User: How can a nanobody grip a surface that mixes acidic side chains, hydrophobic residues and exposed backbone? The target is a response regulator transcription factor from Pelagerythrobacter, possibly just one domain of it.

Target: MDGAETFHVVEPDVRQRAAIARLALAAGHHAEVYASLGELGEYCPAGGLALVRCDGAGNIGGAIAVLRNKAIGLPVIATAPEPDVGQVVRAIRAGALDFLALPASENSFHELLGRLGDEAGEHLAAQRRLIEARKRVGTLTRREREVLDWLTRGQSNKAIAQTLRISPRTVEIHRANMMAKLGARHPAEAVRIRLDADG

Starting nanobody: QVQLQESGGGLVQAGGSLRLSCAASGSISSSYYMGWYRQAPGKQRELVAVIRRENIYDADSVKGRFTISRDNAKNTVYLQMDSLRPEDTAVYYCNAREGIIGGGNYWGQGTQVTVSS

Backbone model:
Amino acid sequence: MDGAETFHVVEPDVRQRAAIARLALAAGHHAEVYASLGELGEYCPAGGLALVRCDGAGNIGGAIAVLRNKAIGLPVIATAPEPDVGQVVRAIRAGALDFLALPASENSFHELLGRLGDEAGEHLAAQRRLIEARKRVGTLTRREREVLDWLTRGQSNKAIAQTLRISPRTVEIHRANMMAKLGARHPAEAVRIRLDADG
Amino acid sequence: QVQLQESGGGLVQAGGSLRLSCAASGSISSSYYMGWYRQAPGKQRELVAVIRRENIYDADSVKGRFTISRDNAKNTVYLQMDSLRPEDTAVYYCNAREGIIGGGNYWGQGTQVTVSS
Repeated sequence: MDGAETFHVVEPDVRQRAAIARLALAAGHHAEVYASLGELGEYCPAGGLALVRCDGAGNIGGAIAVLRNKAIGLPVIATAPEPDVGQVVRAIRAGALDFLALPASENSFHELLGRLGDEAGEHLAAQRRLIEARKRVGTLTRREREVLDWLTRGQSNKAIAQTLRISPRTVEIHRANMMAKLGARHPAEAVRIRLDADG
Repeated sequence: QVQLQESGGGLVQAGGSLRLSCAASGSISSSYYMGWYRQAPGKQRELVAVIRRENIYDADSVKGRFTISRDNAKNTVYLQMDSLRPEDTAVYYCNAREGIIGGGNYWGQGTQVTVSS
């Protein structure tokens, strides 16, 4: 409402969890805390940012995959004690938006906040588009999805009708319903959403 | 769209004071992060101070010497810089951010502050 974000802090160490939460609160934001990624997944928060403890090379990619499987579209910031450059690079390549070394200080937390504003670039926008596109495509019926898939391949309504063994009028009905569910006013928009859903 | 214009930089002797101003055009609410960064020759740009609503953060290197403040009626952010040191010599940039992720992120052109010994 007033520009505040909710930080979802996934951290098994009680003291570090509380320390990170206090930093978010002191910065004028909200904090929700979780001992594990499983706990976060049970609550399925719809908005905010996730700060996820990374206990070694490569596990942040698994965490992001878990969140995606549960349709949790939060941007992820990886955290770890005394990370080396390789660990940070691997986290970013795995899809983390940024990295916060532990223990966090007021300085390092505010520097993170500043970097997030600078990094609101095409990679973050693309990831948000991917998650939103998958949500929208997920609302389609099987027939609506089939029509969209063939439309993406450049097929005409007549060709789609022949392929699916239904009338062209039925294809038009499925296409109209698909367009409405996707919020697309033009077939090119629907195709773009379908392509965004592939990643 | 937001445009930021810094002013108030210049040459000052160590121990002196300067007040930087950053006038914002366009729609800025109190929920924006408004901040000052600086970049010294050969160094990376670093955060100096940030204000959002009632929340203020000052970097350790300037704490107690610099004060960020905001005048919402004038759409302007200030950096009062006291007890200046040669190490404070840098280009100072104003920044306005609409939120943490996404939204607008705007930078001024920068204003030079030079502190002589």

Reply: It has to cover nonpolar surface while giving any buried polar groups a partner. All structures and binding effects here come from computation, not experiment. Numbering runs sequentially along each chain, without an antibody scheme. Every edit is to the binder, and each variant is compared with the reference, the best design so far.

User: What happens in CDR3 with leucine in place of Ile100, proline in place of Gly102 and threonine in place of Asn105?

Reply: Predicted affinity decreases sharply, and no reliable binding arrangement emerges. In the reference, Ile100 rests against target Glu5, Phe7, His29, Leu113 and Leu116, Asn105 hydrogen-bonds to target Asp118, and Gly102 has no lasting contact. Leucine branches differently and proline restricts the backbone, but their effects cannot be separated.

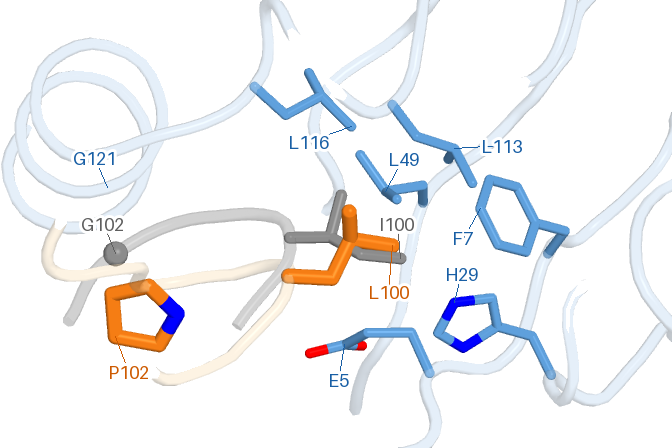
Leucine in place of Ile100 and proline in place of Gly102 near target Phe7, His29 and Leu113, with old side chains gray, new ones orange and target residues blue. These views use one predicted model apiece and draw its polar contacts as dashes; only those that persist from model to model count as bonds in the text.

User: And threonine in place of Arg53 with alanine in place of Asn55, in CDR2?

Reply: The pair is predicted to weaken binding greatly, leaving the pose uncertain. Arg53 and Asn55 hydrogen-bond to the backbone of target Asp2 and Ala26, respectively. Shortening both may leave this loop poorly anchored.

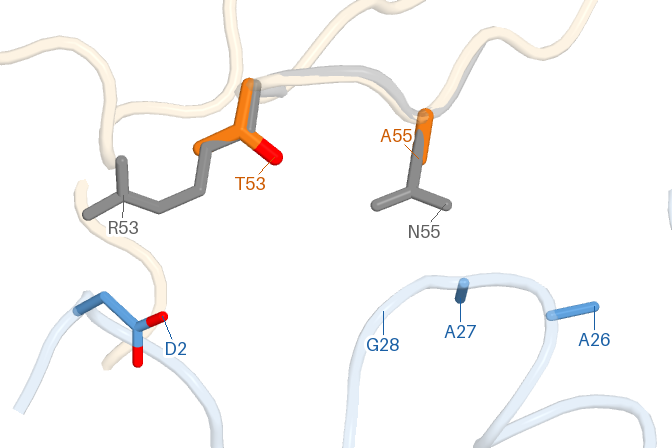
Threonine in place of Arg53 and alanine in place of Asn55, overlaid on the reference pose near target Asp2 and Ala26.

User: What about histidine in place of Tyr33, threonine in place of Ala59 and lysine in place of Asn105?

Reply: Predicted binding is much weaker, with no dependable pose. Tyr33, in CDR1, lies against target His29 and hydrogen-bonds to it, Ala59 grazes target Asn107, and Asn105 bonds to target Asp118. Histidine may be too short to substitute for tyrosine, though any of the edits could be responsible.

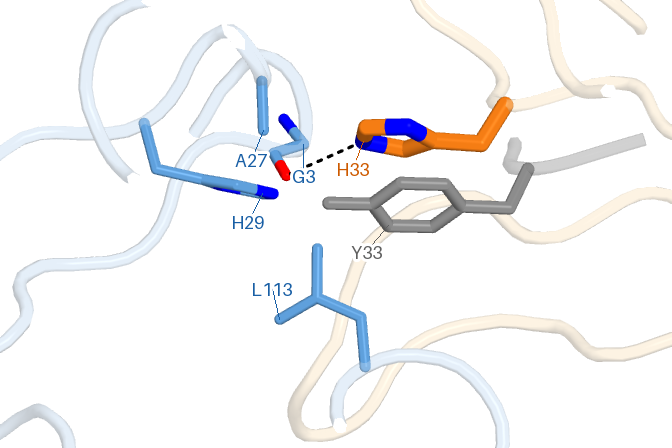
Histidine in place of Tyr33, near target His29 and Leu113.

User: Suppose the only edit is arginine in place of Tyr33.

Reply: Predicted affinity increases, and this variant becomes the reference. Arginine exchanges the contacts with target His29 for a hydrogen bond to the backbone of target His110, which its long, flexible side chain can reach. The gain comes despite Asn105 losing its bond to target Asp118, so that bond appears dispensable.

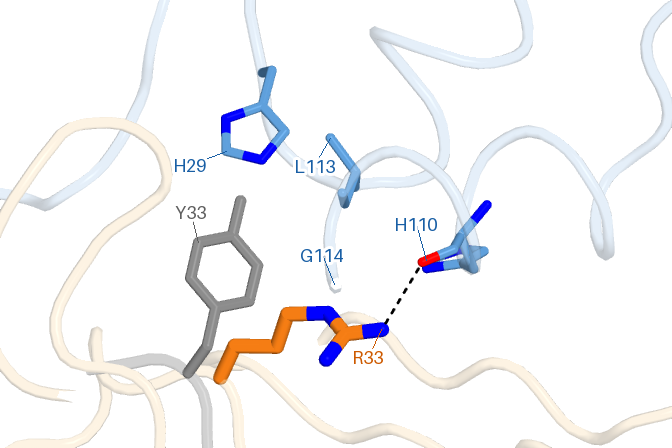
Arginine in place of Tyr33, near target His29, His110 and Leu113.

User: How does tyrosine in place of Ile100 fare?

Reply: It is predicted to weaken binding severely, and the model cannot place the nanobody with confidence. Ile100 fits among target Phe7, Leu113, Leu116 and their neighbours, while its backbone bonds to that of target Gly117. A large ring with a hydroxyl probably fits this largely nonpolar hollow poorly.

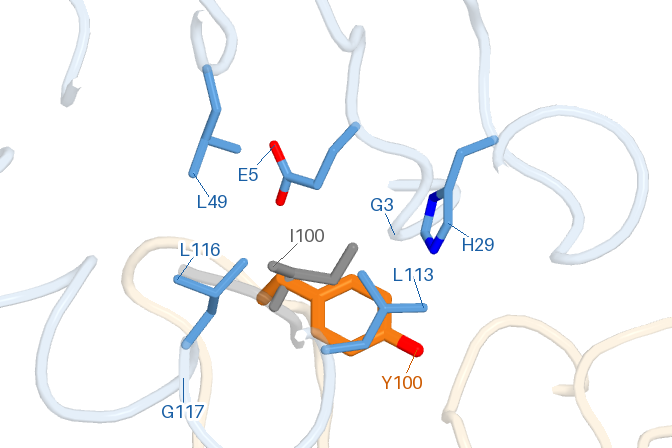
Tyrosine in place of Ile100, near target His29, Leu49, Leu113 and Leu116.

User: And histidine in place of Arg52, in CDR2?

Reply: Predicted binding is weaker. Arg52 donates hydrogen bonds to the backbone of target Asp2 and Gly28, whereas histidine only brushes that region. It seems to surrender those bonds without gaining close packing in return.

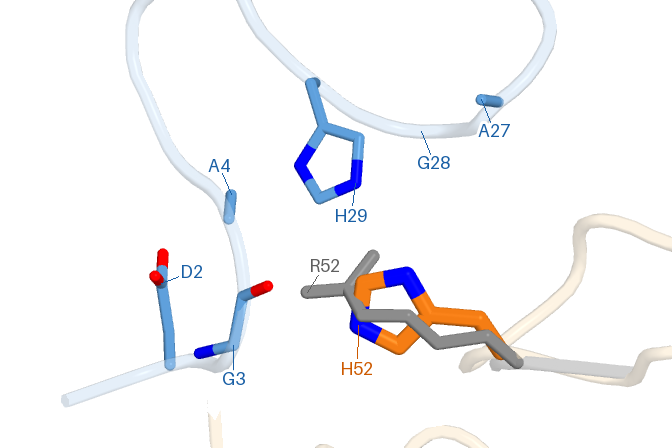
Histidine in place of Arg52, near target Asp2, Gly28 and His29.

User: What follows from lysine in place of Arg53 and lysine in place of Arg97?

Reply: Together they are predicted to strengthen binding, and both carry forward. In the reference, each arginine only skims the target. Lys53 forms a salt bridge with target Asp2, and Lys97, in CDR3, lies against target Gly114 and hydrogen-bonds to the backbone of target Leu116. Charge is unchanged, so geometry probably matters, though neither edit is tested alone.

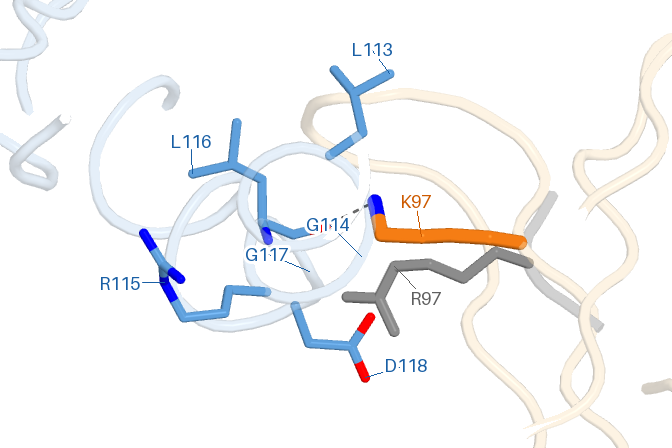
Lysine in place of Arg97, near target Gly114 and Leu116.

User: Now phenylalanine in place of Arg52, threonine in place of Asn55 and serine in place of Gly102?

Reply: Predicted affinity increases, making this the reference. Phe52 gives up arginine's backbone bonds but packs against target Gly3, Ala4, Gly28 and His29, where the small residues plausibly leave room for a broad nonpolar ring. Thr55 stays against target Ala27 without asparagine's bond to Ala26. Ser102 makes only glancing contact, as glycine does, and Ile101 gains contact with target Glu5. The credit belongs to the combination.

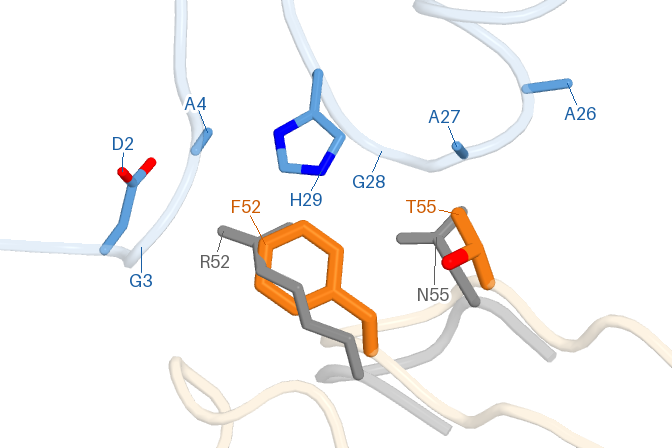
Phenylalanine in place of Arg52 and threonine in place of Asn55, near target Gly3, Ala27, Gly28 and His29.

User: What about tryptophan in place of Arg33, isoleucine in place of Thr55 and leucine in place of Tyr57?

Reply: Predicted binding is far weaker, with no trustworthy pose. In the reference, Arg33 bonds to the target's His110 backbone and touches Leu113, while Thr55 meets target Ala27. Tyr57, in CDR2, lies along target Glu106, Asn107 and His110 and hydrogen-bonds to Asn107. Greasier replacements may be poor partners for this partly polar helix.

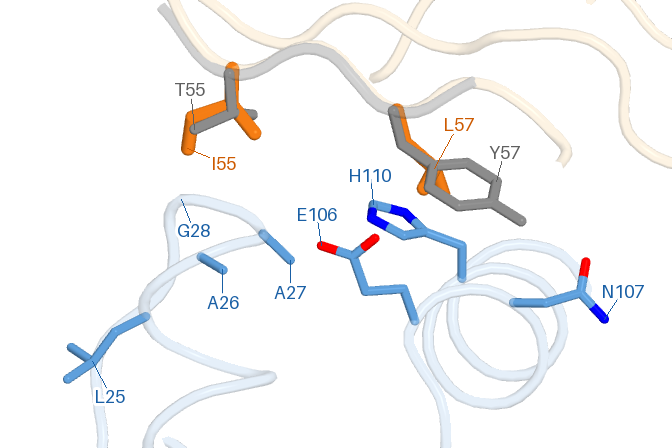
Isoleucine in place of Thr55 and leucine in place of Tyr57, overlaid on the reference pose near target Ala27, Asn107 and His110.

User: And threonine in place of Ser31, in CDR1?

Reply: Predicted affinity is essentially unchanged, so serine stays. Either residue rests on target Asp2. A new hydrogen bond between the backbone of framework Leu47 and target Glu111 brings no evident benefit.

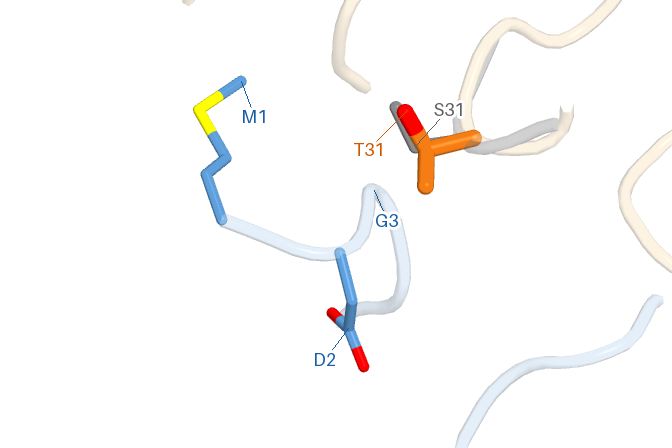
Threonine in place of Ser31, near target Asp2.

User: What does glutamate in place of Tyr57 do?

Reply: Predicted affinity decreases steeply, and the pose becomes unreliable. Glutamate removes the ring lying against target Asn107 and His110 and would bring negative charge near target Glu106. Lost packing and repulsion are both plausible causes.

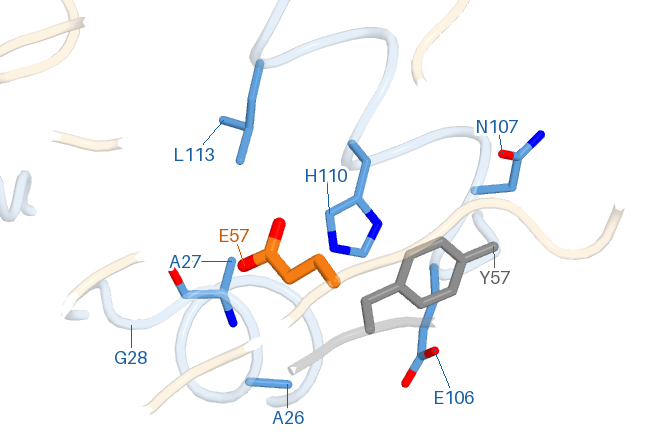
Glutamate in place of Tyr57, near target Glu106, Asn107 and His110.

User: How about leucine in place of Phe52 with tyrosine in place of Asn105?

Reply: This is predicted to weaken binding greatly. Leucine only grazes the surface that phenylalanine covers. Unlike asparagine, Tyr105 engages the target, bonding to the Gly114 backbone and touching Asp118, and Thr55 gains contact with target Gly28. However, Ile100 loses target Leu113 and Ile101 loses target Ala120. The new contacts apparently cannot offset the looser packing.

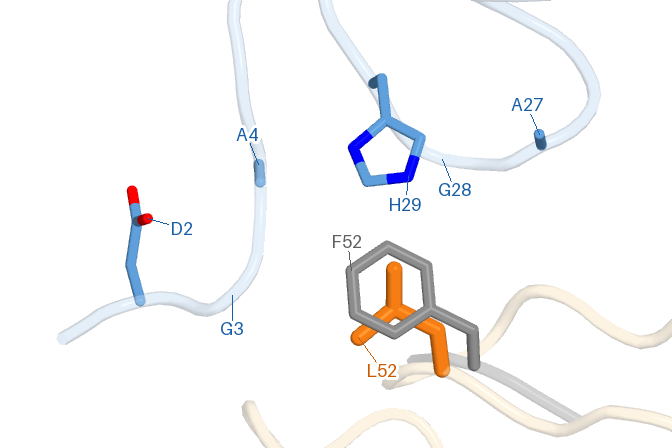
Leucine in place of Phe52, near target Gly3, Gly28 and His29.

User: And glycine in place of Ser31 with glycine in place of Arg33?

Reply: Predicted binding is weaker. Gly31 scarcely reaches target Asp2, and Gly33 keeps neither of arginine's contacts with target His110 and Leu113. Lys97 shifts its bonding from the backbone of target Leu116 to that of Leu113 and Gly114. The missing side chains probably leave CDR1 with little grip.

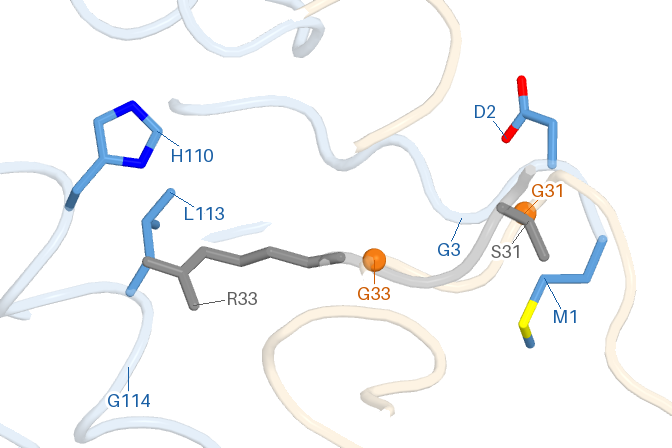
Glycine in place of both Ser31 and Arg33, near target Asp2, His110 and Leu113.

User: What of leucine in place of Arg33, arginine in place of Val50 and serine in place of Tyr57?

Reply: Predicted affinity decreases drastically, with no convincing pose. All three positions face target His110, which Val50 only just touches. Leucine cannot make arginine's hydrogen bond, serine lacks tyrosine's reach, and Arg50 may crowd the helix, but no single cause is isolated.

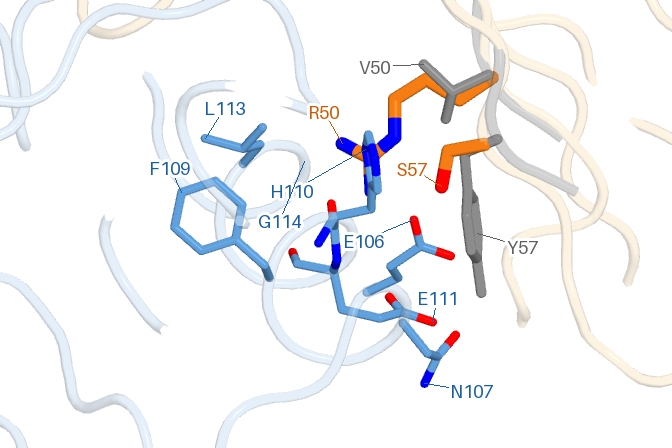
Arginine in place of Val50 and serine in place of Tyr57, overlaid on the reference pose near target Asn107 and His110.

User: And glutamine in place of Glu98, in CDR3?

Reply: Predicted binding stays about the same, and the reference stands. Glutamate hardly touches target Gly3 and glutamine has no persistent contact, so this charge seems to matter little.

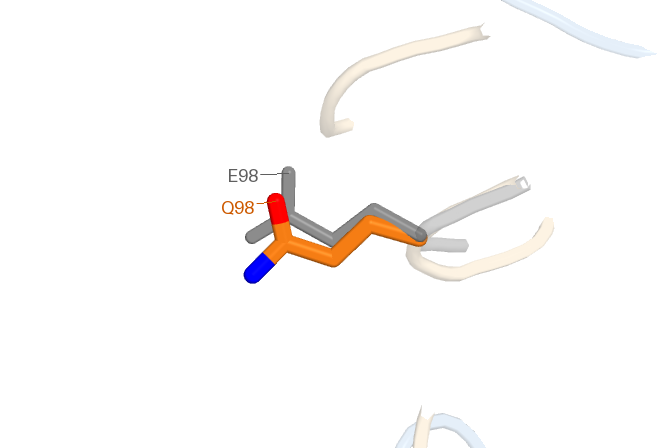
Glutamine in place of Glu98, with no target residue close enough to draw.

User: What happens with valine in place of Thr55, lysine in place of Ile100 and phenylalanine in place of Ile101?

Reply: They are predicted to weaken binding heavily, leaving no reliable placement. Ile101 normally nestles against target Glu5, Gly48, Leu49, Ala120 and Leu124, its backbone bonded to that of target Gly121. Phenylalanine may be too bulky there, and Lys100 would bring charge among the target's leucines. Valine resembles threonine in shape, but its effect beside target Ala27 is unresolved.

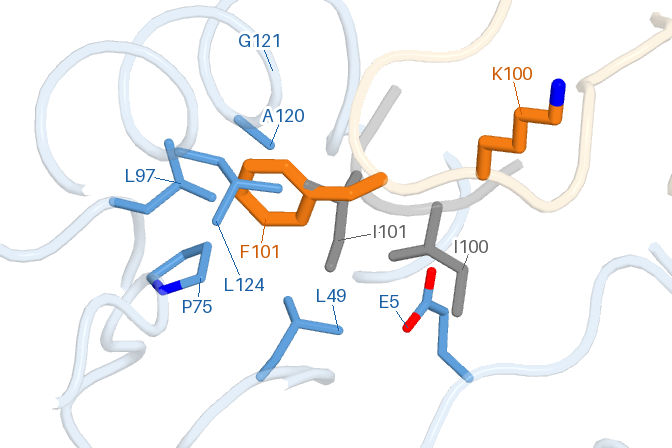
Lysine in place of Ile100 and phenylalanine in place of Ile101, overlaid on the reference pose near target Glu5, Leu49 and Leu124.

User: And valine in place of Tyr57 with serine in place of Ile101?

Reply: Predicted binding is much weaker, and the pose is again uncertain. Valine cannot make tyrosine's hydrogen bond to target Asn107, and serine offers little nonpolar surface to target Leu49 and Leu124. Either loss could explain it.

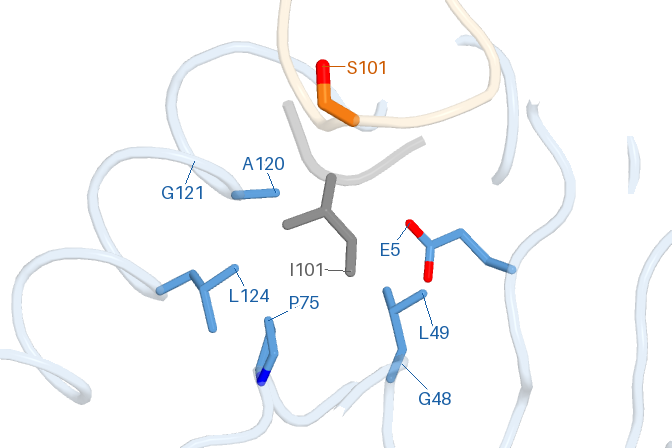
Serine in place of Ile101, near target Leu49, Ala120 and Leu124.

User: Which design comes out best overall?

Reply: The one carrying Arg33, Phe52, Lys53, Thr55, Lys97 and Ser102. Its predicted binding is far stronger than the starting nanobody's, and its interface is modelled with confidence.

Final nanobody: QVQLQESGGGLVQAGGSLRLSCAASGSISSSYRMGWYRQAPGKQRELVAVIFKETIYDADSVKGRFTISRDNAKNTVYLQMDSLRPEDTAVYYCNAKEGIISGGNYWGQGTQVTVSS

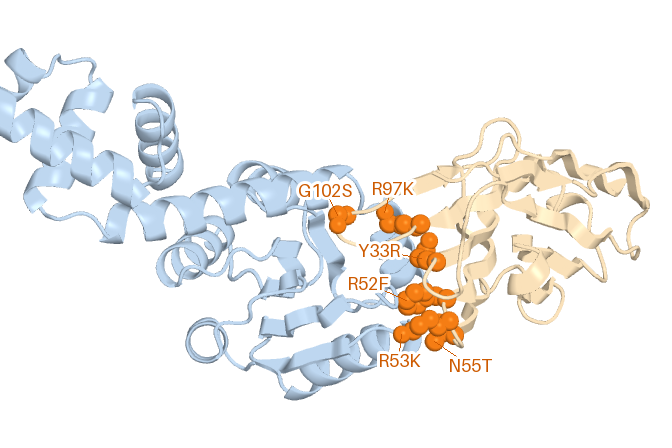
The whole final complex, with the target pale blue, the binder pale orange and side chains that differ from the start as orange spheres.

User: So what does this target want from a binder?

Reply: The predictions favor branched nonpolar side chains at binder positions 100 and 101, with isoleucines covering the patch around target Phe7, Leu49, Leu116 and Leu124. They favor tyrosine at 57 along target Asn107 and His110, with framework Leu47 also against His110, and phenylalanine at 52 over target Gly3 and Gly28.

Long, positive side chains supply the polar links: Arg33 and Lys97 to target backbone, and Lys53 to target Asp2. Small residues suit 31 and 55, while 98 tolerates losing its charge.

The clearest things to avoid are tyrosine at 100, glutamate at 57 and histidine at 52, each tested alone. Shrinking the side chains at 33, 57 or 101 also looks unfavorable, although that evidence comes mostly from combined edits.